# Reading a nanobody interface on a Salinibacter PIN domain

The target is a PIN domain-containing protein from Salinibacter; the sequence below may be one domain of it. PIN domains are best known as nucleases that cut RNA.

Target sequence: MSTGSDTYVLDTNVFVGYVRDTSYSRHIDQQHAPLERNNIALVSAVTKGELHSLAYQFDWGTRKKEELQYKLDSVSVVPLQSGDLIGHYAEIDAYSQNALPGREMDESDRNMGKNDVWIAATASVVGATLITTDDDFDHLDGEFLNRIYVDPDAEYDL

The binder is a nanobody, a single antibody domain that reaches its target mainly through three loops, CDR1 to CDR3.

Starting binder: QVQLQESGGGLVQAGGSLRLSCAAAGRTSSILSRGWFRQAPGKEREFVGTMFLGVDLPYYADSVKGRFIISRDNAKNTVYLQMNSLKPEDTAVYYCAALAALGRGPSRPTYWGQGTQVTVSS

A model of the two together, with the target as the first chain:
């Protein structure tokens, strides 16, 4: 039974998709509706930083920056300074490098980007489902978090 | 493995305040978030708010933002819902809920209290 409330963490590229009104963000909305009033949408503080950096890199004008701010106001930002978050970060990073005692992967070490480890740790510590366009999280699915992968290059029937 | 008990419900006049408590017992160290849902007669259960414990972050439904405050007392394994500026439409049975991490795997079961009635008279 749905509780009527699911918790999602959106990675940076998913959030970019929403700001740009992409086909893959419309697909996410159709399937999961993470921004619907009964769901909880979270982003890491690193995602907020990456989004503002991308606004500079893409040379976004006033309209696009206003849309970014409007969308950011619709989610909650998880700060990096929380004590349990650091523990989750450490375990996920060590696990990804096959350095977490008693938890071997079936595959080679993963050198995840540092912001991606923070994003994964955020989903892990709050018990959220991570929505991502990045397959660098697939080794964590079923281990530290639940993951929804969305291919940003796929053709979607909307 | 987690037991929740709500208390503090009752009858209150519109514009008034009420504080609900949710005490947790059992494997409380496994709890990731503790929150509140409510169900008015003839309506589906709706989300009110939650506290993500590991990051000390409250989150509220739009209908209660600015009026309701979630806090916690870790020594008592208790979370609170302070409800201010109450309206007749806040009348409902309020349920405490906890999302838990069981073991090292991905399982995140939700545990529920039995509910406490809040009635806001006009």
């Amino acid at each position: 039974m749905s509780t009527g409330s699911d918790t999602y963490v959106l990675d940076t590229n998913v959030f970019v998709g929403y700001v740009r009104d992409t086909s893959y963000s419309r697909h996410i909305d159709q399937q999961h509706a993470p921004l619907e009033r009964n769901n909880i949408a979270l982003v890491s503080a690193v995602t907020k930083g990456e989004l503002h950096s991308l606004a500079y890199q893409f040379d976004w004008g006033t309209r696009k920056k206003e849309e970014l701010q409007y969308k950011l106001d619709s989610v909650s930002v998880v700060p990096l300074q929380s004590g349990d978050l650091i523990g989750h970060y450490a375990e996920i990073d060590a696990y990804s490098q096959n350095a977490l005692p008693g938890r071997e992967m079936d595959e080679s070490d993963r050198n995840m980007g540092k912001n991606d480890v923070w994003i994964a740790a955020t989903a892990s510590v709050v018990g959220a489902t991570l929505i991502t366009t990045d397959d660098d999280f697939d080794h964590l699915d079923g281990e530290f978090l639940n993951r929804i992968y969305v291919d940003p290059d796929a053709e979607y029937d909307l | 493995q987690v037991q929740l008990q709500e208390s503090g419900g009752g009858l209150v006049q519109a514009g008034g305040s009420l504080r609900l408590s949710c005490a947790a017992a059992g494997r409380t160290s496994s709890i990731l978030s503790r929150g509140w849902f409510r169900q008015a007669p003839g309506k589906e259960r709706e989300f009110v708010g939650t506290m993500f414990l590991g990051v000390d972050l409250p989150y509220y439904a739009d209908s209660v933002k600015g009026r309701f405050i979630i806090s916690r007392d870790n020594a008592k394994n208790t979370v609170y819902l302070q409800m201010n500026s109450l309206k007749p439409e806040d009348t409902a049975v309020y349920y405490c809920a906890a999302l838990a991490a069981l073991g090292r795997g991905p399982s995140r079961p939700t545990y529920w209290g039995q509910g406490t009635q809040v009635t806001v008279s006009s």

Residues are numbered sequentially along each chain shown. Every structure and every outcome here was computed by a model, not measured in a laboratory.

The site centers on a greasy patch of the target, where I40, L42, V78 and V126 lie close to T7 and S76. The starting binder covers it with CDR2, chiefly F52, V55, L57 and Y59, while L32 of CDR1 reaches V126. To one side is the target's N-terminal loop, with T3 and S5 near the binder's F37. To the other are R103, G127 and G142, which meet CDR3. Each trial below changes the best design so far, called the reference.

## The R103 loop and the greasy patch

Trial 1 made two CDR3 substitutions, R to G at position 104 and G to L at position 105. R104 lay against the target's R103, two positive charges close together, and G105 only brushed G142 and E143. There is reason to expect that this pair makes binding neither stronger nor weaker, so the reference stayed. G104 now grazed E143 and L105 grazed G142, while F37 let go of T3 and P106 of G142. Relief from the like charges may have been offset by the lost contact.

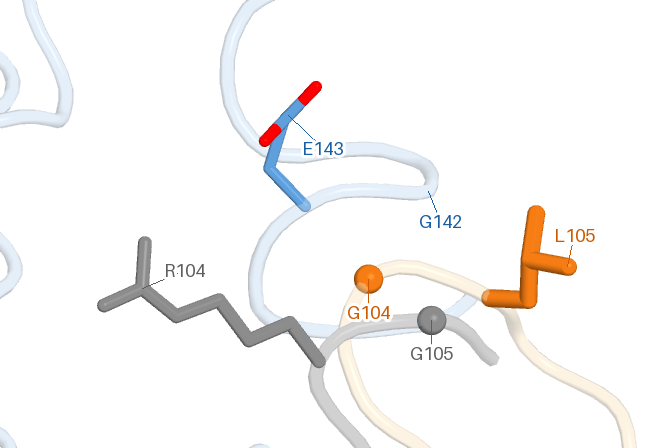
R104G and G105L, with the target's G142 and E143. The close-ups each come from a single predicted structure, whose polar contacts are dashed; a bond that most other predictions lack is treated as absent in the text.

Trial 2 paired F to R at position 52 with R to K at position 108. F52 sat in the middle of the greasy patch, against T7, I40, L42 and V126; R108 made light contact with S124, G127 and F144. Assessed by the model, the variant fell far behind the reference and was dropped. It gave no reliable pose, so there are no new contacts to read. A charged arginine is probably a poor match for such greasy surroundings, though the two substitutions were not separated.

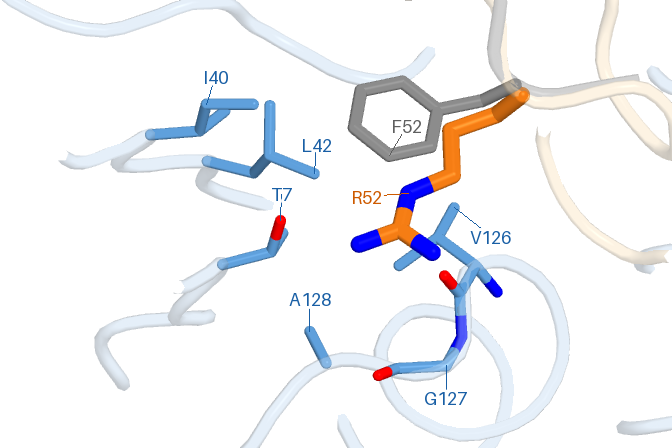
F52R beside the target's T7, I40, L42, V126, G127 and A128.

Trial 3 combined F to W at position 52, Y to H at position 59 and R to W at position 104. Y59 had rested on I40 and S76; F52 and R104 were as before. Binding-wise, the triple variant is predicted to be severely impaired, and the reference held. Yet W52 kept all four of F52's contacts, and H59 stayed on I40 and hydrogen-bonded to S76. W104 merely skimmed E143, and F37 lost T3. These modest changes don't explain so large a drop.

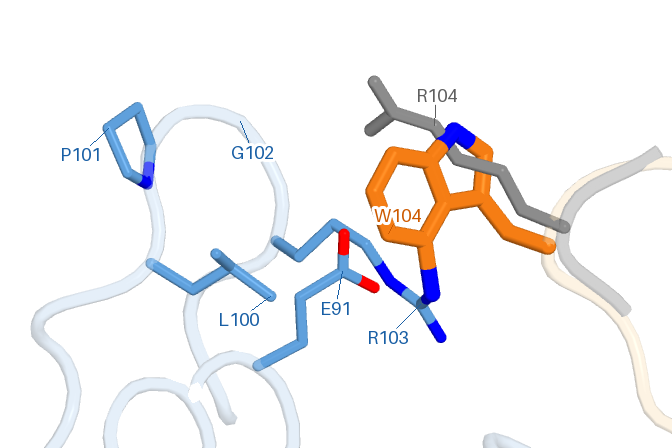
R104W, with the target's E91, L100, P101, G102 and R103.

## CDR2 along V78 and S82

Trial 4 brought V to H at position 55 and R to Q at position 104. V55 nestled against V78 and S82, and R104 still faced R103. Together the substitutions likely make the binder much looser than the reference, by the model's estimate, and they were not kept. No trustworthy pose came back. Histidine is more polar than valine, which may suit the neighborhood of V78 poorly, but the change at 104 can't be ruled out.

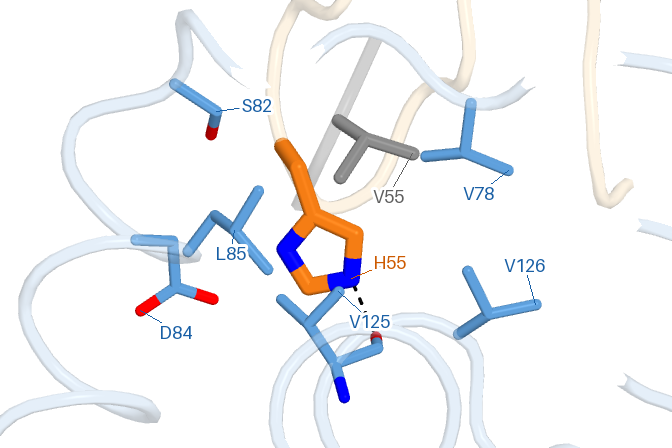
V55H near the target's V78, S82, D84, L85, V125 and V126.

Trial 5 introduced G to A at position 54, L to Y at position 57 and R to H at position 104. G54 had slight contact with S82, D84, L85 and V125, while L57 leaned on V78. The combined change seems to hurt predicted binding, plainly though not drastically, and the reference stood. A54 gained a backbone hydrogen bond to S82 and touched D84. Y57 hydrogen-bonded to S76 and lay on S76 and P79, no longer on V78. H104 had no lasting contact, the pose shifted, and V55 lost S82. Trading leucine's greasy contact for more polar surroundings may have cost more than it returned.

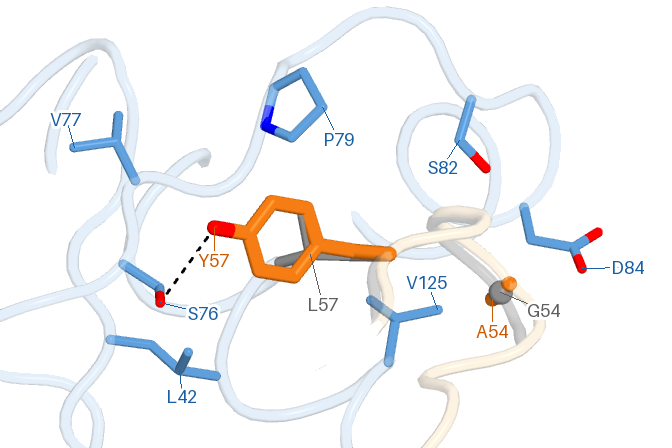
G54A and L57Y, with the target's L42, S76, V77, P79, S82, D84 and V125.

Trial 6 tried L to I at position 32, F to S at position 52 and G to S at position 54. L32 had contacted V126; F52 and G54 held the places already described. There is reason to expect that this trio makes binding far weaker, and it went no further. The model settled on no dependable arrangement. Serine is small and polar, so it probably can't replace the large ring of F52, but the trial doesn't isolate that loss.

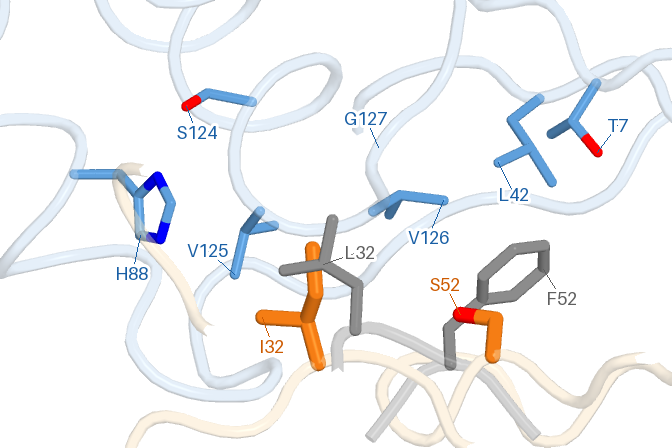
F52S and L32I near the target's T7, L42, H88, S124, V125, V126 and G127.

## CDR3 beside G127, G142 and N146

Trial 7 joined L to I at position 99 with P to D at position 106. L99 had rested on G127 and P106 on G142. Assessed computationally, the binder performed like the reference, which was retained. I99 only grazed G127, and D106 found no stable partner. The pose moved: F37 traded T3 for G4, L102 reached L145, and R104 came off R103. Gains and losses may simply have balanced.

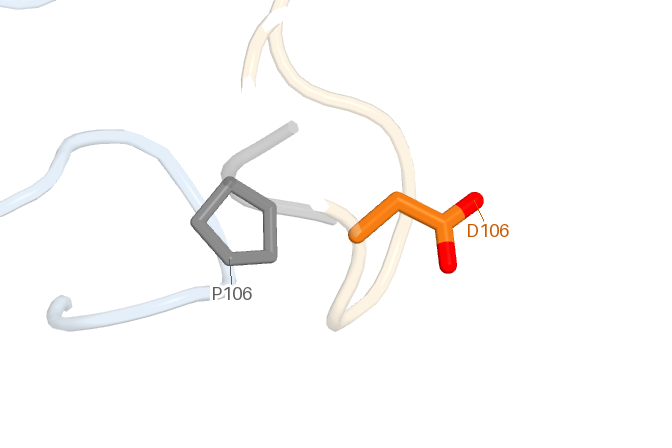
P106D, with no target residue close enough to be drawn.

Trial 8 made the substitutions A to V at position 100 and P to S at position 106. A100 had no steady contact with the target, and P106 still lay on G142. Binding-wise, the variant is predicted to be improved, and it became the new reference. V100 also stayed clear of the target, while S106 lightly met D6, T129 and N146. In the shifted pose, S107 rested on T7 and its side chain hydrogen-bonded to T7's backbone, F37 again swapped T3 for G4, and R104 moved away from R103. Separating those like charges may have helped, but neither substitution was tested alone.

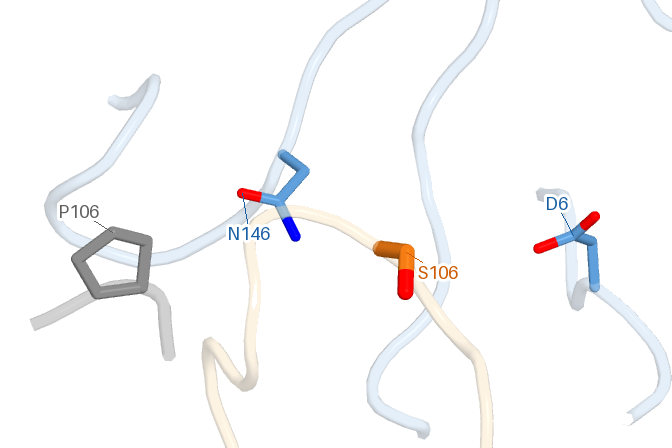
P106S, with the target's D6 and N146.

## From V78 to the N-terminal loop

Trial 9 changed L to I at position 32, T to F at position 50 and L to D at position 57. L32 contacted V126, T50 just reached I40, and L57 sat on V78. The trio likely makes the binder far looser than the reference, according to the model, and it was set aside. Again no pose could be trusted. A negative charge at 57 would probably be unwelcome beside V78, though the other two substitutions may share the blame.

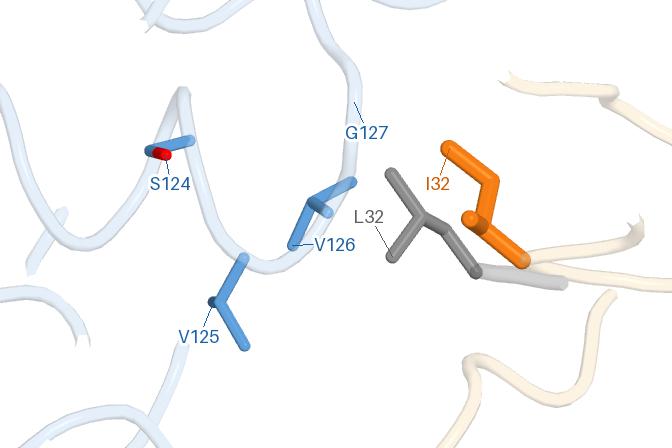
L32I near the target's S124, V125, V126 and G127.

Trial 10 put in G to Y at position 54 and T to Y at position 110. G54 now made a backbone hydrogen bond to S82, while T110 had no steady contact. The double change seems to help predicted binding, and it was carried forward as the reference. Y54 kept the bond to S82 and added contact with D84 and V125. Y110 settled on G4 and S5, its side chain hydrogen-bonding to S5's backbone. The pose shifted too: F47 gained a backbone hydrogen bond to N38, V55 exchanged S82 for V126, R104 drew near R103 again, and S107 lost T7. The two large aromatic rings probably supply surface that glycine and threonine lacked.

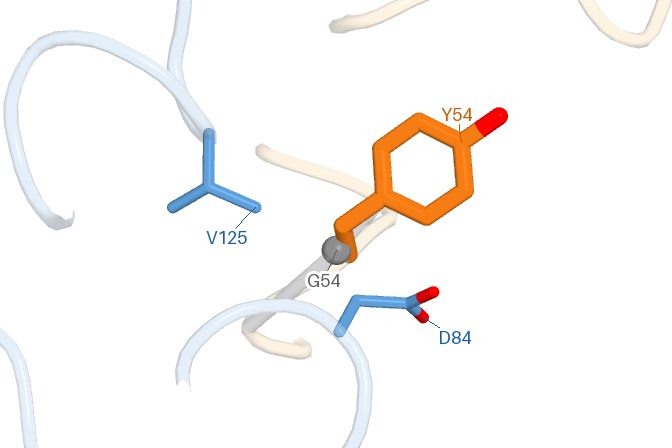
G54Y, with the target's D84 and V125.

Trial 11 took L to Y at position 57, R to V at position 104 and Y to A at position 110. L57 rested on V78. R104, though close to R103, also formed a salt bridge with E143, and Y110 held G4 and S5. There is reason to expect that these three together make binding weaker, and the reference was unchanged. Y57 moved to S76 and P79, V104 barely met N146, and A110 touched nothing lasting. With the pose shifted, S107 regained hydrogen bonds with T7, but V55 lost V126, S106 lost a backbone hydrogen bond to N146, and W112 lost G4. Valine can't form a salt bridge, and alanine lacks tyrosine's ring, so both may have contributed.

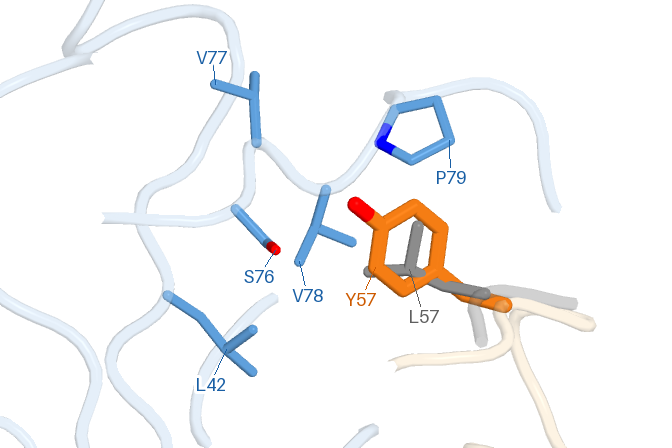
L57Y near the target's L42, S76, V77, V78 and P79.

## Around I40 and S76

Trial 12 set Y to V at position 59, A to G at position 101 and L to I at position 102. Y59 covered I40, L42 and S76; A101 and L102 had no steady contact. Assessed by the model, the binder outperformed the reference and replaced it. V59 touched the same three residues only lightly, and G101 and I102 remained without partners. Elsewhere, E46 formed a salt bridge with the target's R37. That pairing of opposite charges may have helped, but the contacts at the substituted positions don't explain the gain.

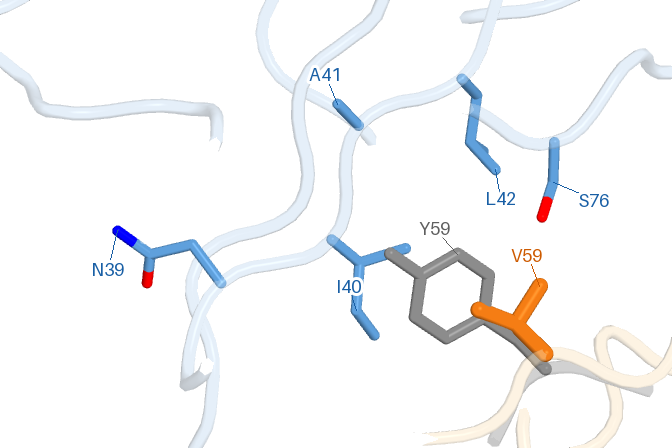
Y59V, with the target's N39, I40, A41, L42 and S76.

Trial 13 tested F to V at position 52, V to S at position 55 and S to L at position 106. F52 still filled the space by T7, I40, L42 and V126, V55 lay against V78 and V126, and S106 made a backbone hydrogen bond to N146. Binding-wise, the variant is predicted to be severely impaired, and it was discarded. No reliable pose emerged. Valine is much smaller than phenylalanine and serine more polar than valine, so the greasy contact probably shrank at both CDR2 positions.

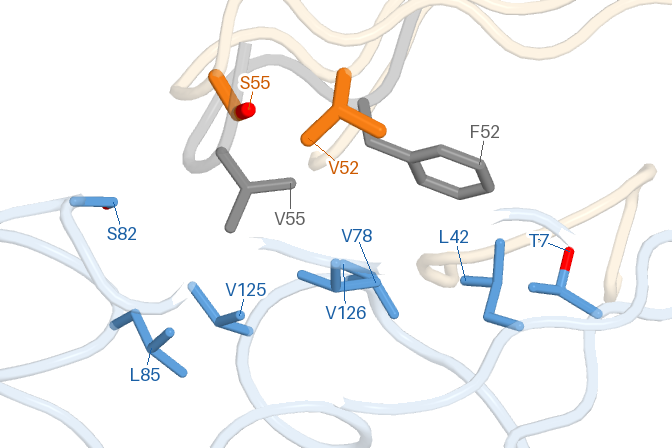
F52V and V55S near the target's T7, L42, V78, S82, L85, V125 and V126.

## D84, G4 and the E143 loop

Trial 14 reversed three earlier substitutions: Y to G at position 54, V to Y at position 59 and Y to T at position 110. Y54 had covered D84 and V125 and bonded to S82 through its backbone, V59 lightly touched I40, L42 and S76, and Y110 held G4 and S5. The set likely makes the binder looser than the reference, the model suggests, so it was not adopted. G54 kept only the S82 bond, Y59 regained fuller contact with its three neighbors, and T110 had no steady partner. The pose shifted, bringing L99 to G127 and I102 to F144 and L145, but E46 lost R37 and F47 lost N38. Losing the contacts of two tyrosines probably outweighed the gains.

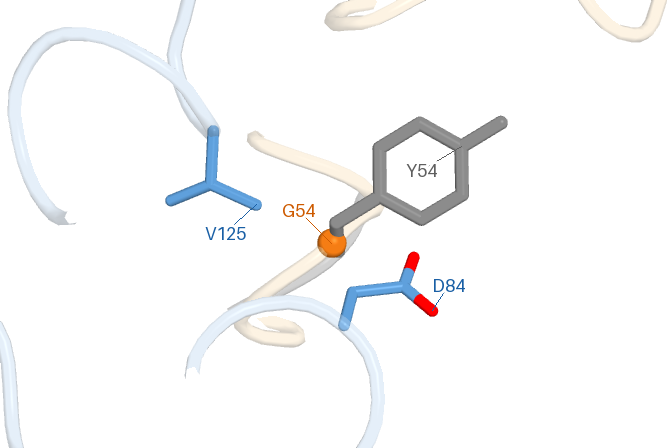
Y54G, with the target's D84 and V125.

Trial 15 swapped G to T at position 105 and R to H at position 108. G105 shared a backbone-to-backbone hydrogen bond with E143, and R108 rested on G127. The pair seems to do nothing for predicted binding, and the reference remained. T105 made a backbone hydrogen bond to N146 instead, while H108 stayed on G127. One backbone bond may simply have stood in for another.

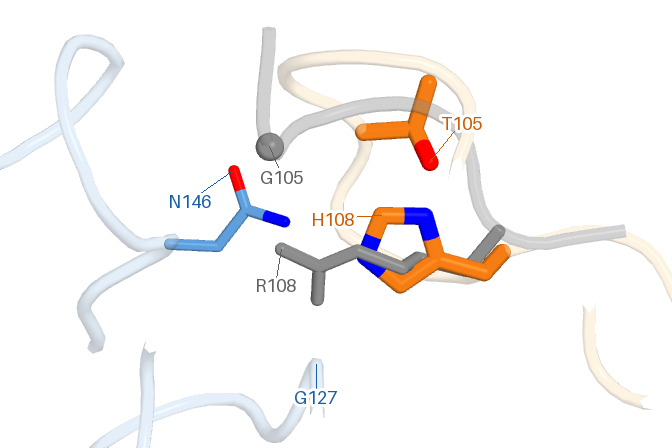
G105T and R108H, with the target's G127 and N146.

The best design overall is the one from trial 12, predicted to bind far better than the starting binder. It carries G54Y, Y59V, A100V, A101G, L102I, P106S and T110Y.

Final binder: QVQLQESGGGLVQAGGSLRLSCAAAGRTSSILSRGWFRQAPGKEREFVGTMFLYVDLPVYADSVKGRFIISRDNAKNTVYLQMNSLKPEDTAVYYCAALVGIGRGSSRPYYWGQGTQVTVSS

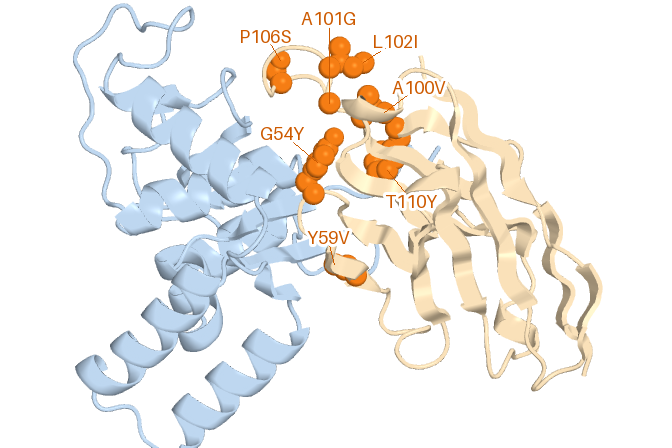
The whole final complex, with the target in pale blue, the binder in pale orange and the side chains that differ from the start as orange spheres.

## What this target wants from a binder

The predictions favor a greasy CDR2 core. Position 52 wants phenylalanine: arginine, serine, valine and even tryptophan all appeared in variants that fell far behind, though always alongside other changes. Position 55 wants a small greasy side chain such as valine, since histidine and serine both came with large losses. Position 57 favors leucine against V78; tyrosine drifted toward S76 and P79, and aspartate accompanied a collapse.

At the edges, tyrosine is favored at 54, by D84 and V125, and at 110, by G4 and S5. The two arrived together in a gain and left together in a loss, so their shares are unknown. Position 59 seems not to need a large ring, as valine was part of an improved design.

In CDR3, R104 is a compromise: it can pair with E143 but sits near R103. Glycine there was neutral alongside G105L, while other replacements came only in losing combinations. Serine at 106 belonged to an improved pair, and leucine there to a failed trio. Position 105 looks tolerant. In the framework, E46 is worth keeping for its predicted salt bridge with R37.

Above all, the predictions advise against placing charged or strongly polar side chains in the patch around I40, L42, V78 and V126.